A minibinder against G protein

The most distinctive residue at this site on G protein is a tyrosine, set in a β-strand between two arginines, with a helix running close by. The binder is a 77-residue miniprotein. All structures here are computed, so every effect on binding is a prediction and not a measurement.

Target sequence: MLSLKFNANQVRNYLNKLIKKFQNLNPELHKVGQLMVASTDENFQKEQSPYGEKWEHLAPSTLKYKASRGFIMQILQRQGLLRSSIRYRIEKGRVEVGSPLPYASYLQEGTKKMPKRQFLGVSQRDRREIIAILKGSLR

Starting binder: MKQSVRRIQLGKNPGYELRIQEDGEKEPWYPVYQTPEQLKRAKERLERILKYEKLSPKNVEAIRSAIEDIEELEAEQ

In silico complex, binder last:
Amino acid sequence: MLSLKFNANQVRNYLNKLIKKFQNLNPELHKVGQLMVASTDENFQKEQSPYGEKWEHLAPSTLKYKASRGFIMQILQRQGLLRSSIRYRIEKGRVEVGSPLPYASYLQEGTKKMPKRQFLGVSQRDRREIIAILKGSLR
Amino acid sequence: MKQSVRRIQLGKNPGYELRIQEDGEKEPWYPVYQTPEQLKRAKERLERILKYEKLSPKNVEAIRSAIEDIEELEAEQ
């Protein structure tokens, strides 16, 4: 290993500069989290997946099963609560976006009785915006 | 439970985020409020926090200031 013989002070100074650079990413990671919560809320607003696919309409005439009015109202109530529960967390240089509600996966993926209402995912637009946020911090 | 609030700006969209850390959690969660309906829910949540949670004086002031800002935004609609 011919290039590894730095003195201890040079190595320590280089590592300190790297540590400071990575420590400055937190504001950008907060911006990514805020972006993804807003993008997720837009999917609820437009009643569409992150990829632009409209959710199936919740009417007795359009559902695979003859759904009762009570069942449809329960789906709508769960959908409203889920929308208001979306939040982000930063964990060791990563951003997590989601919901603590136990039924979140049922809406996201659907069930045999309920059509899916996909709300969570990273669109191509989201990916481009995330890259732009992170490139801004590296400058 | 540790709680605070801060104003955010995402593009042209002003808003608020809460910082909520439950006892025993290593990292906080951040709910985000930007649309008029979301800001209404944020105000309701902040009012409950003021009523039921034990808060530092600095956090009380920040929360009251946020409620006033939201009320001003609601009046401008």

That tyrosine is the target's Tyr88, flanked by Arg87 and Arg89, and the nearby helix carries His30, Gln34, Val37, Ala38 and Asp41. The binder lays its third strand alongside the target's strand, and its first two strands reach Gln34 on the helix. Each step is compared with the parent sequence, meaning the best design up to that point.

Step 1. What Glu27His does, basically, is reduce predicted binding. The binder's Glu27 sits in a loop against the target's Arg89 and Glu91, and histidine touches the same residues. Elsewhere, the binder's Arg41 leaves the target's Ser84. Giving up a negative charge beside an arginine may cost something in this setting, but the contacts offer no clear explanation. The parent sequence stays.

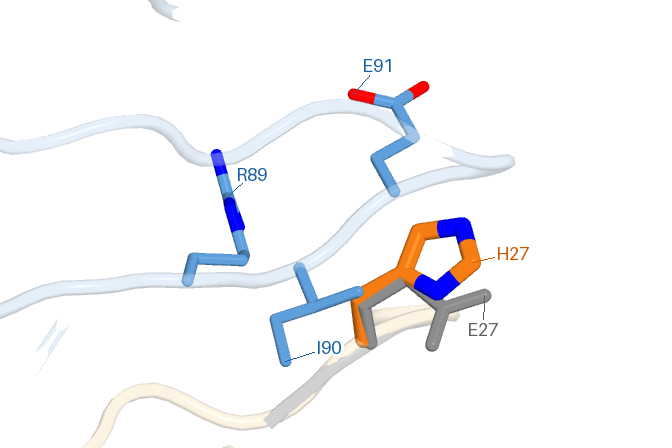
Glu27His beside the target's Arg89, Ile90 and Glu91, with the old side chain in gray, the new one in orange and target residues in blue. Here and below, any dashes link polar atoms that lie close in one sampled model; some don't hold up in repeat predictions, and the text doesn't count them.

Step 2. With Tyr30Ser, modelled binding appears greatly diminished. The binder's Tyr30, on the third strand, hydrogen-bonds to the target's Tyr88 backbone to backbone, and packs against both Tyr88 and His30. The serine variant finds no reliable docking position. Serine can offer the same backbone, so the missing ring is the likely trouble. Tyrosine is kept.

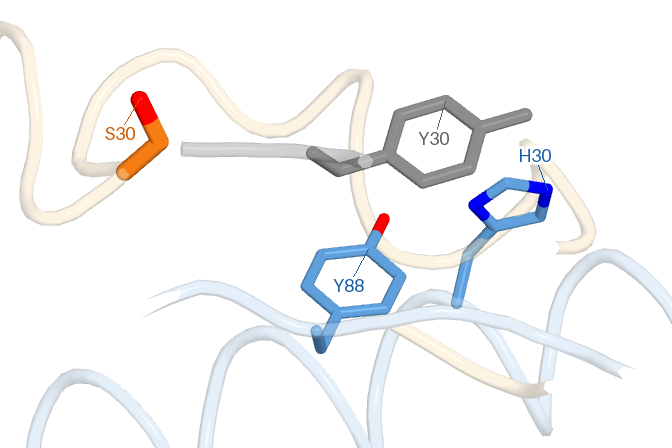
Tyr30Ser laid onto the earlier design's pose, with the target's His30 and Tyr88.

Step 3. For Ile8Asn, the predicted effect is strongly unfavorable. Ile8, on the binder's first strand, rests against the target's Gln34, and with asparagine the complex cannot be placed with confidence. Isoleucine is greasy and well suited to a strand, while asparagine is neither, so the packing or the sheet itself may suffer. Isoleucine stays.

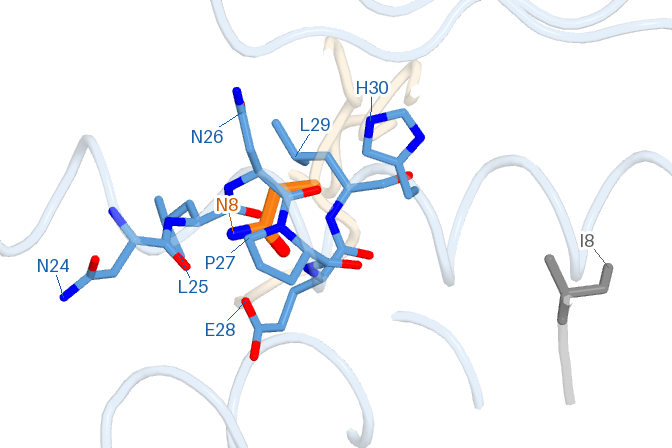
Ile8Asn laid onto the earlier design's pose, with the target's stretch from Asn24 to His30.

Step 4. Glu17Leu sharply reduces predicted binding. From the binder's second strand, Glu17 hydrogen-bonds to the target's Gln34 and Tyr88, linking the helix and strand of the site. Leucine has comparable bulk but no polar tip to make those bonds, which probably explains why no dependable binding mode emerges. The substitution is dropped.

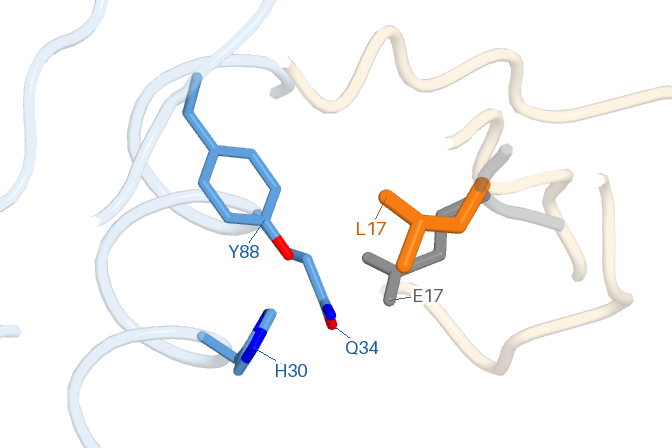
Glu17Leu near the target's His30, Gln34 and Tyr88.

Step 5. In the presence of Glu17Tyr, computed binding appears much weaker. Tyrosine can hydrogen-bond, but its hydroxyl sits at the end of a large, rigid ring and presumably cannot meet the target's Gln34 and Tyr88 as the carboxylate does. The docking is again uncertain, and the parent sequence is unchanged.

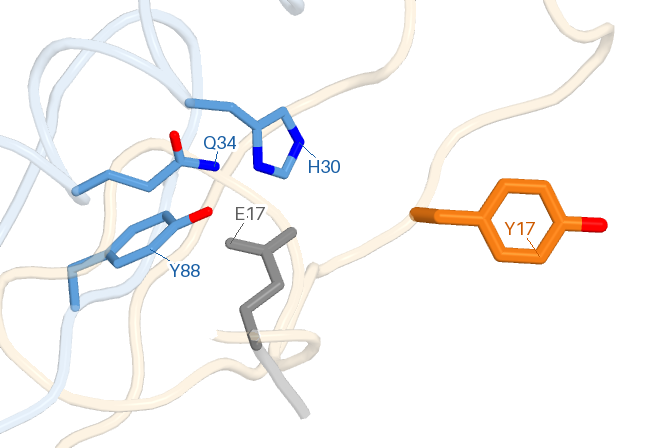
Glu17Tyr laid onto the earlier design's pose, with the target's His30, Gln34 and Tyr88.

Step 6. The predicted effect of Glu17Ser is highly unfavorable, with no settled arrangement on the target. Serine is polar but probably too short to span the gap to Gln34 and Tyr88. Taken with leucine and tyrosine, this suggests that the position needs the reach and the hydrogen-bonding tip of glutamate together. Glu17 remains.

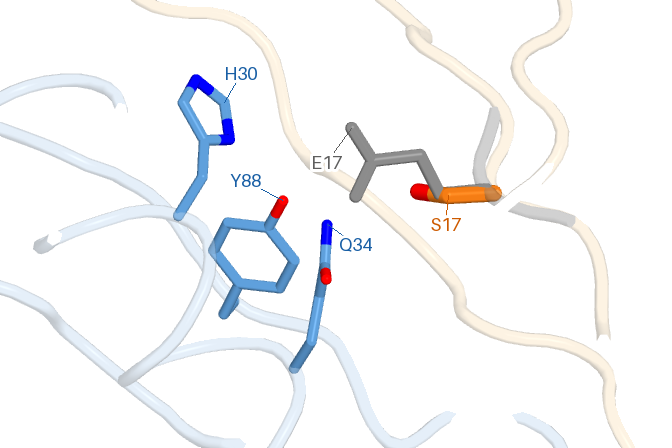
Glu17Ser near the target's His30, Gln34 and Tyr88.

Step 7. What Pro31Gln does is boost predicted binding. Pro31, on the binder's third strand, lies against the target's Arg87, whereas glutamine hydrogen-bonds to the backbone of the target's Ser84. The binder's Glu22 also gains a salt bridge to Arg87, while its Arg41 loses touch with Ser84. A flexible polar side chain seems to suit this spot, and removing proline may also relax the strand. This variant becomes the parent sequence.

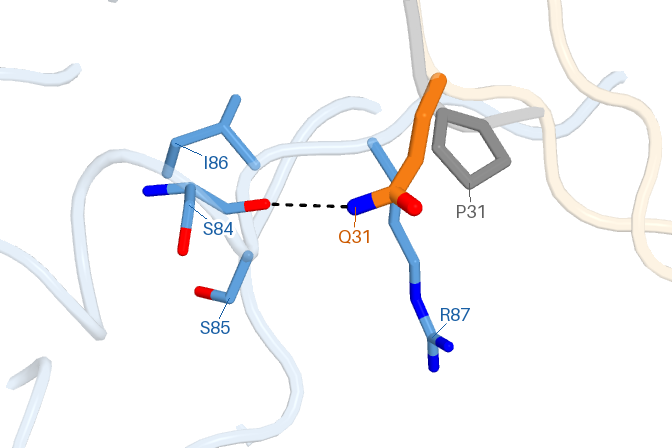
Pro31Gln alongside the target's Ser84, Ser85, Ile86 and Arg87.

Step 8. With Glu17Gly+Trp29Asp+Gln38Glu, modelled binding appears severely diminished, and no credible complex forms. Glycine removes the side chain that bonds to the target's Gln34 and Tyr88. Aspartate replaces a broad third-strand ring that covers the target's Met1, Arg87, Tyr88, Arg89 and Glu96. Gln38, on the binder's first helix, hydrogen-bonds to the target's Asp41, so glutamate there would bring like charges together. Any of these could hurt, and their shares cannot be separated. None is carried forward.

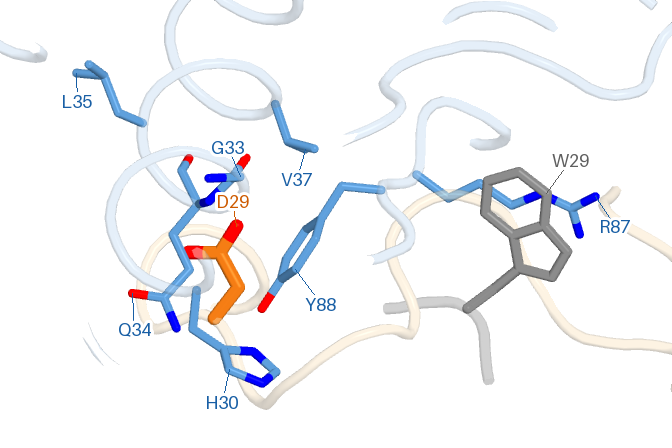
Trp29Asp laid onto the earlier design's pose, with target residues including Gln34, Val37, Arg87 and Tyr88.

Step 9. For Glu27His, now alongside Gln31, the predicted effect is favorable. Histidine keeps the packing on the target's Arg89 and Glu91, and trades a hydrogen bond from the binder's backbone to Arg89 for one to the backbone of Ile90. The binder's own Gln34, in a loop, now rests on the target's Ala38 and bonds to Asp41. Meanwhile the binder's Arg6, Leu10 and Glu22 let go of the target's His30, Leu35 and Arg87, respectively. Since this substitution lost ground in step 1, its benefit seems to depend on Gln31, perhaps through a small resettling of the interface. His27 joins the parent sequence.

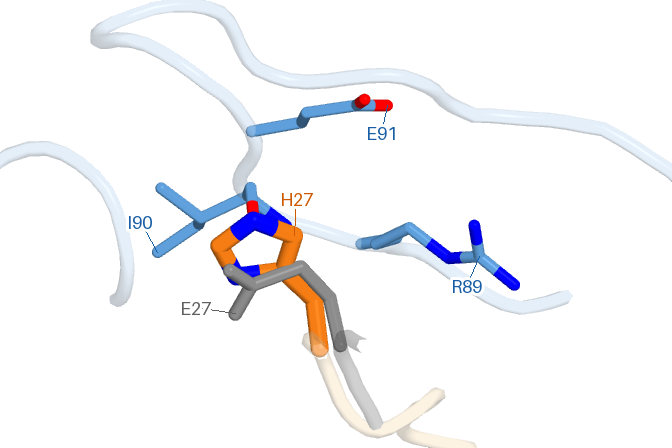
Glu27His in the Gln31 binder, with the target's Arg89, Ile90 and Glu91.

Step 10. Gln3Leu+Arg6Glu+Lys58Glu raises predicted binding. Positions 3 and 6 lie on the binder's first strand and position 58 on its second helix. Of the old residues, only Arg6 even grazes the target, at Gln34, and none of the new ones holds a lasting contact. The binder's Gln31 also stops packing against the target's Arg87, so the contacts do not explain the gain. A more negative binder may suit this lysine- and arginine-rich target, but no single substitution can be credited. All three enter the parent sequence.

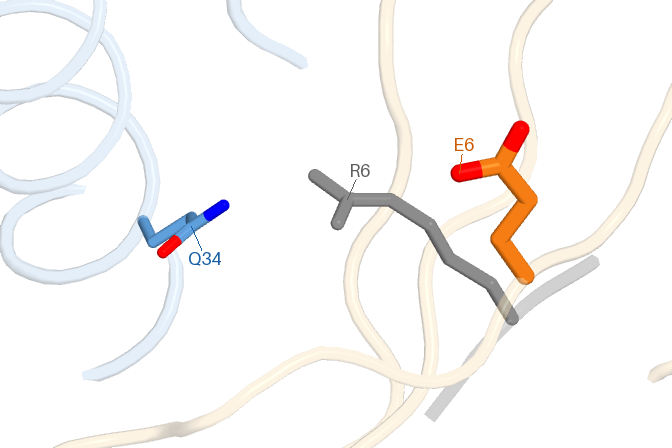
Arg6Glu with the target's Gln34.

Step 11. In the presence of His27Ala, computed binding appears essentially unaffected. Alanine still touches the target's Arg89 but no longer reaches Glu91. The histidine ring therefore seems dispensable, and the gain in step 9 may owe more to removing glutamate from beside Glu91. With no clear advantage to alanine, His27 stays.

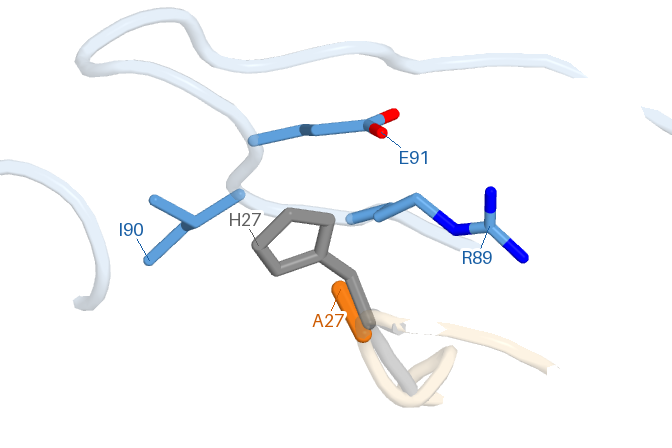
His27Ala beside the target's Arg89, Ile90 and Glu91.

Step 12. The predicted effect of Gln31Leu is unfavorable. In the current parent sequence, Gln31 only brushes the target from Ser84 to Arg87, while leucine packs against Ser85 and Arg87. Closer contact does not help here, plausibly because leucine covers polar groups without offering a hydrogen bond in return. Glutamine is retained.

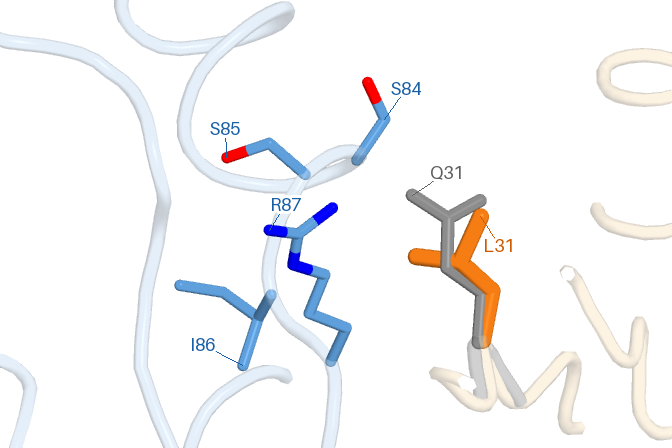
Gln31Leu alongside the target's Ser84, Ser85, Ile86 and Arg87.

Step 13. What Tyr30Ile does is cut predicted binding steeply. Isoleucine preserves the backbone pairing and packing with the target's Tyr88 but loses His30. The binder's Ile8 also comes off the target's Gln34, and Glu17 gives up its hydrogen bonds to Gln34 and Tyr88, with only renewed packing of Gln31 on Arg87 in exchange. The tyrosine ring may help seat its neighbors against the target's helix. The parent sequence stands.

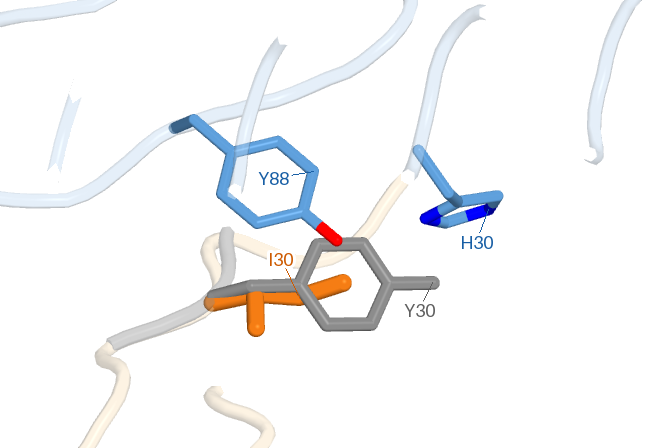
Tyr30Ile with the target's His30 and Tyr88.

Step 14. With Tyr30Val, modelled binding appears far weaker. Valine likewise holds on to the target's Tyr88 and misses His30. The binder's Gln31 now packs against and bonds to the target's Arg87, and His27 shifts from Glu91 to Ile90, while Glu17 no longer packs on Tyr88. Valine and isoleucine are both good strand formers, so the shared deficit is more likely the ring and its reach to His30. Tyr30 stays.

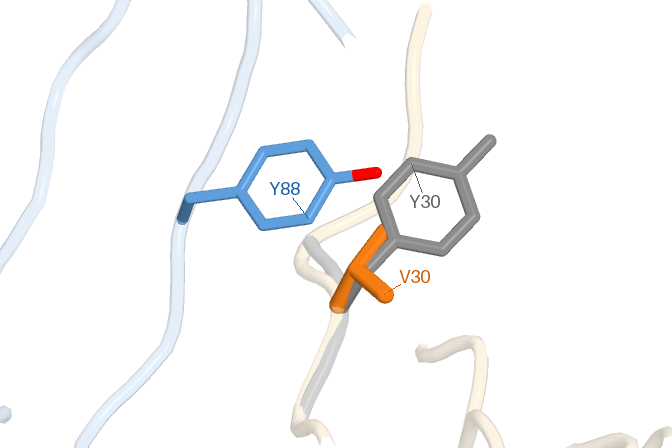
Tyr30Val with the target's Tyr88, the old binder laid onto the new pose.

Step 15. For Gln31Lys, the predicted effect is about neutral. Lysine skims the target from Ser84 to Arg87 just as glutamine does. Set beside leucine, this suggests that the position favors a flexible side chain with a polar end, even a positively charged one. Gln31 is kept.

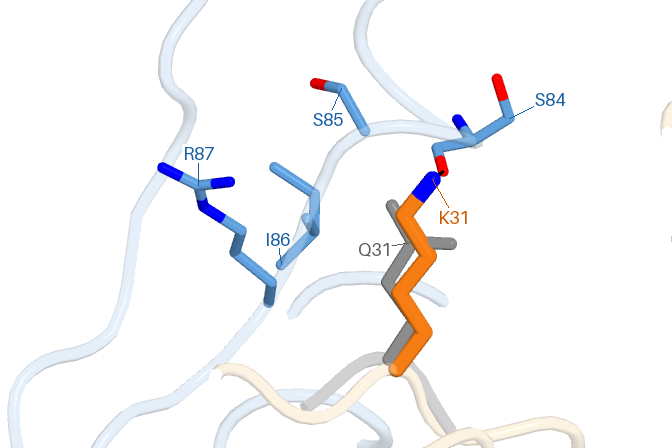
Gln31Lys alongside the target's Ser84, Ser85, Ile86 and Arg87.

Step 16. Leu10Glu+Pro28Asp+Tyr30Glu greatly reduces predicted binding, leaving no trustworthy docked structure. In the parent sequence, first-strand Leu10 leans on the target's Gln34, loop residue Pro28 lightly touches Tyr88 and Arg89, and Tyr30 packs against His30 and Tyr88. Losing the tyrosine could be enough, given the earlier substitutions there, although the other changes are not tested alone. If negative charge helps this binder, it apparently matters where it goes. The set is discarded.

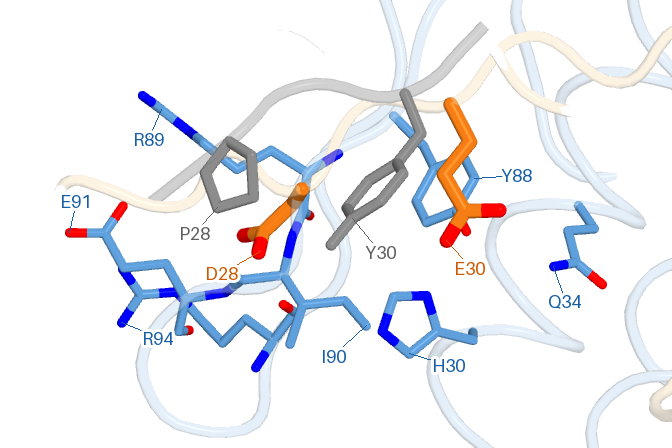
Tyr30Glu and Pro28Asp laid onto the earlier design's pose, with target residues including His30, Gln34, Tyr88 and Arg89.

Step 17. In the presence of His27Trp, computed binding appears much the same. Tryptophan lies against the target's Arg89 and Glu91 as histidine does, and the binder's Gln31 regains its packing on Arg87. With alanine, histidine and tryptophan faring alike, size seems to matter little in this loop. His27 remains.

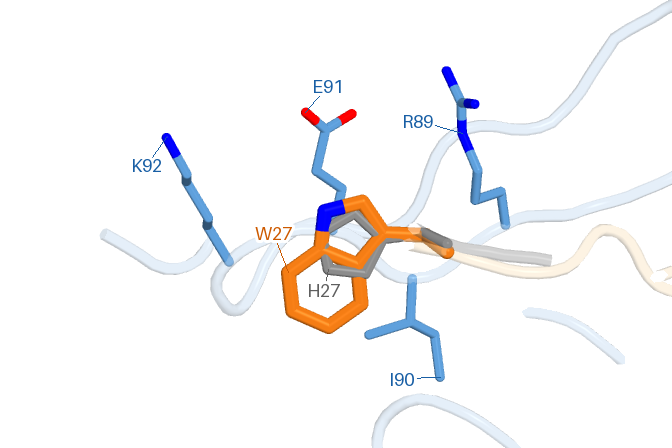
His27Trp beside the target's Arg89, Ile90, Glu91 and Lys92.

The best design overall is the one from step 10, carrying Gln3Leu+Arg6Glu+Glu27His+Pro31Gln+Lys58Glu. It is predicted to bind far better than the starting binder, and its interface is modelled with confidence.

Final binder: MKLSVERIQLGKNPGYELRIQEDGEKHPWYQVYQTPEQLKRAKERLERILKYEKLSPENVEAIRSAIEDIEELEAEQ

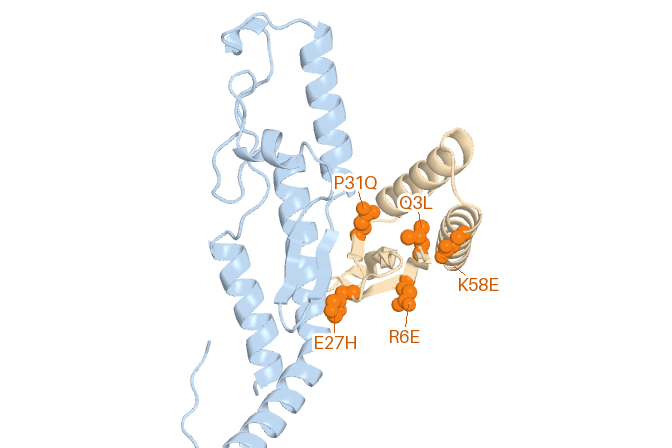
The whole final complex, with the target in pale blue, the binder in pale orange and the side chains that differ from the start as orange spheres.

What the predictions favor against this target is a binder strand paired with Tyr88, backed by side chains that also engage His30 and Gln34 on the helix. The clearest preferences in the binder are tyrosine at 30, packing on His30 and Tyr88, glutamate at 17, bonding to Gln34 and Tyr88, and a hydrophobic residue such as isoleucine at 8, against Gln34. Trp29 across the target's strand, Leu10 against Gln34 and Gln38 at Asp41 are changed only in groups, so the case for keeping them is less direct. The binder's Glu25 at Arg89, Val32 at Gln34, Val37 and Tyr88, Gln34 at Ala38 and Asp41, and Arg45 at Ser84 complete the modelled interface but are never varied.

Around that core, the predictions favor glutamine or lysine at binder position 31. With Gln31 in place, they favor an uncharged residue at 27, small or large. Extra negative charge away from the interface may help, though it is never tested alone. The changes to avoid are small or aliphatic residues at 30, loss of the carboxylate at 17, asparagine at 8, and proline or leucine at 31.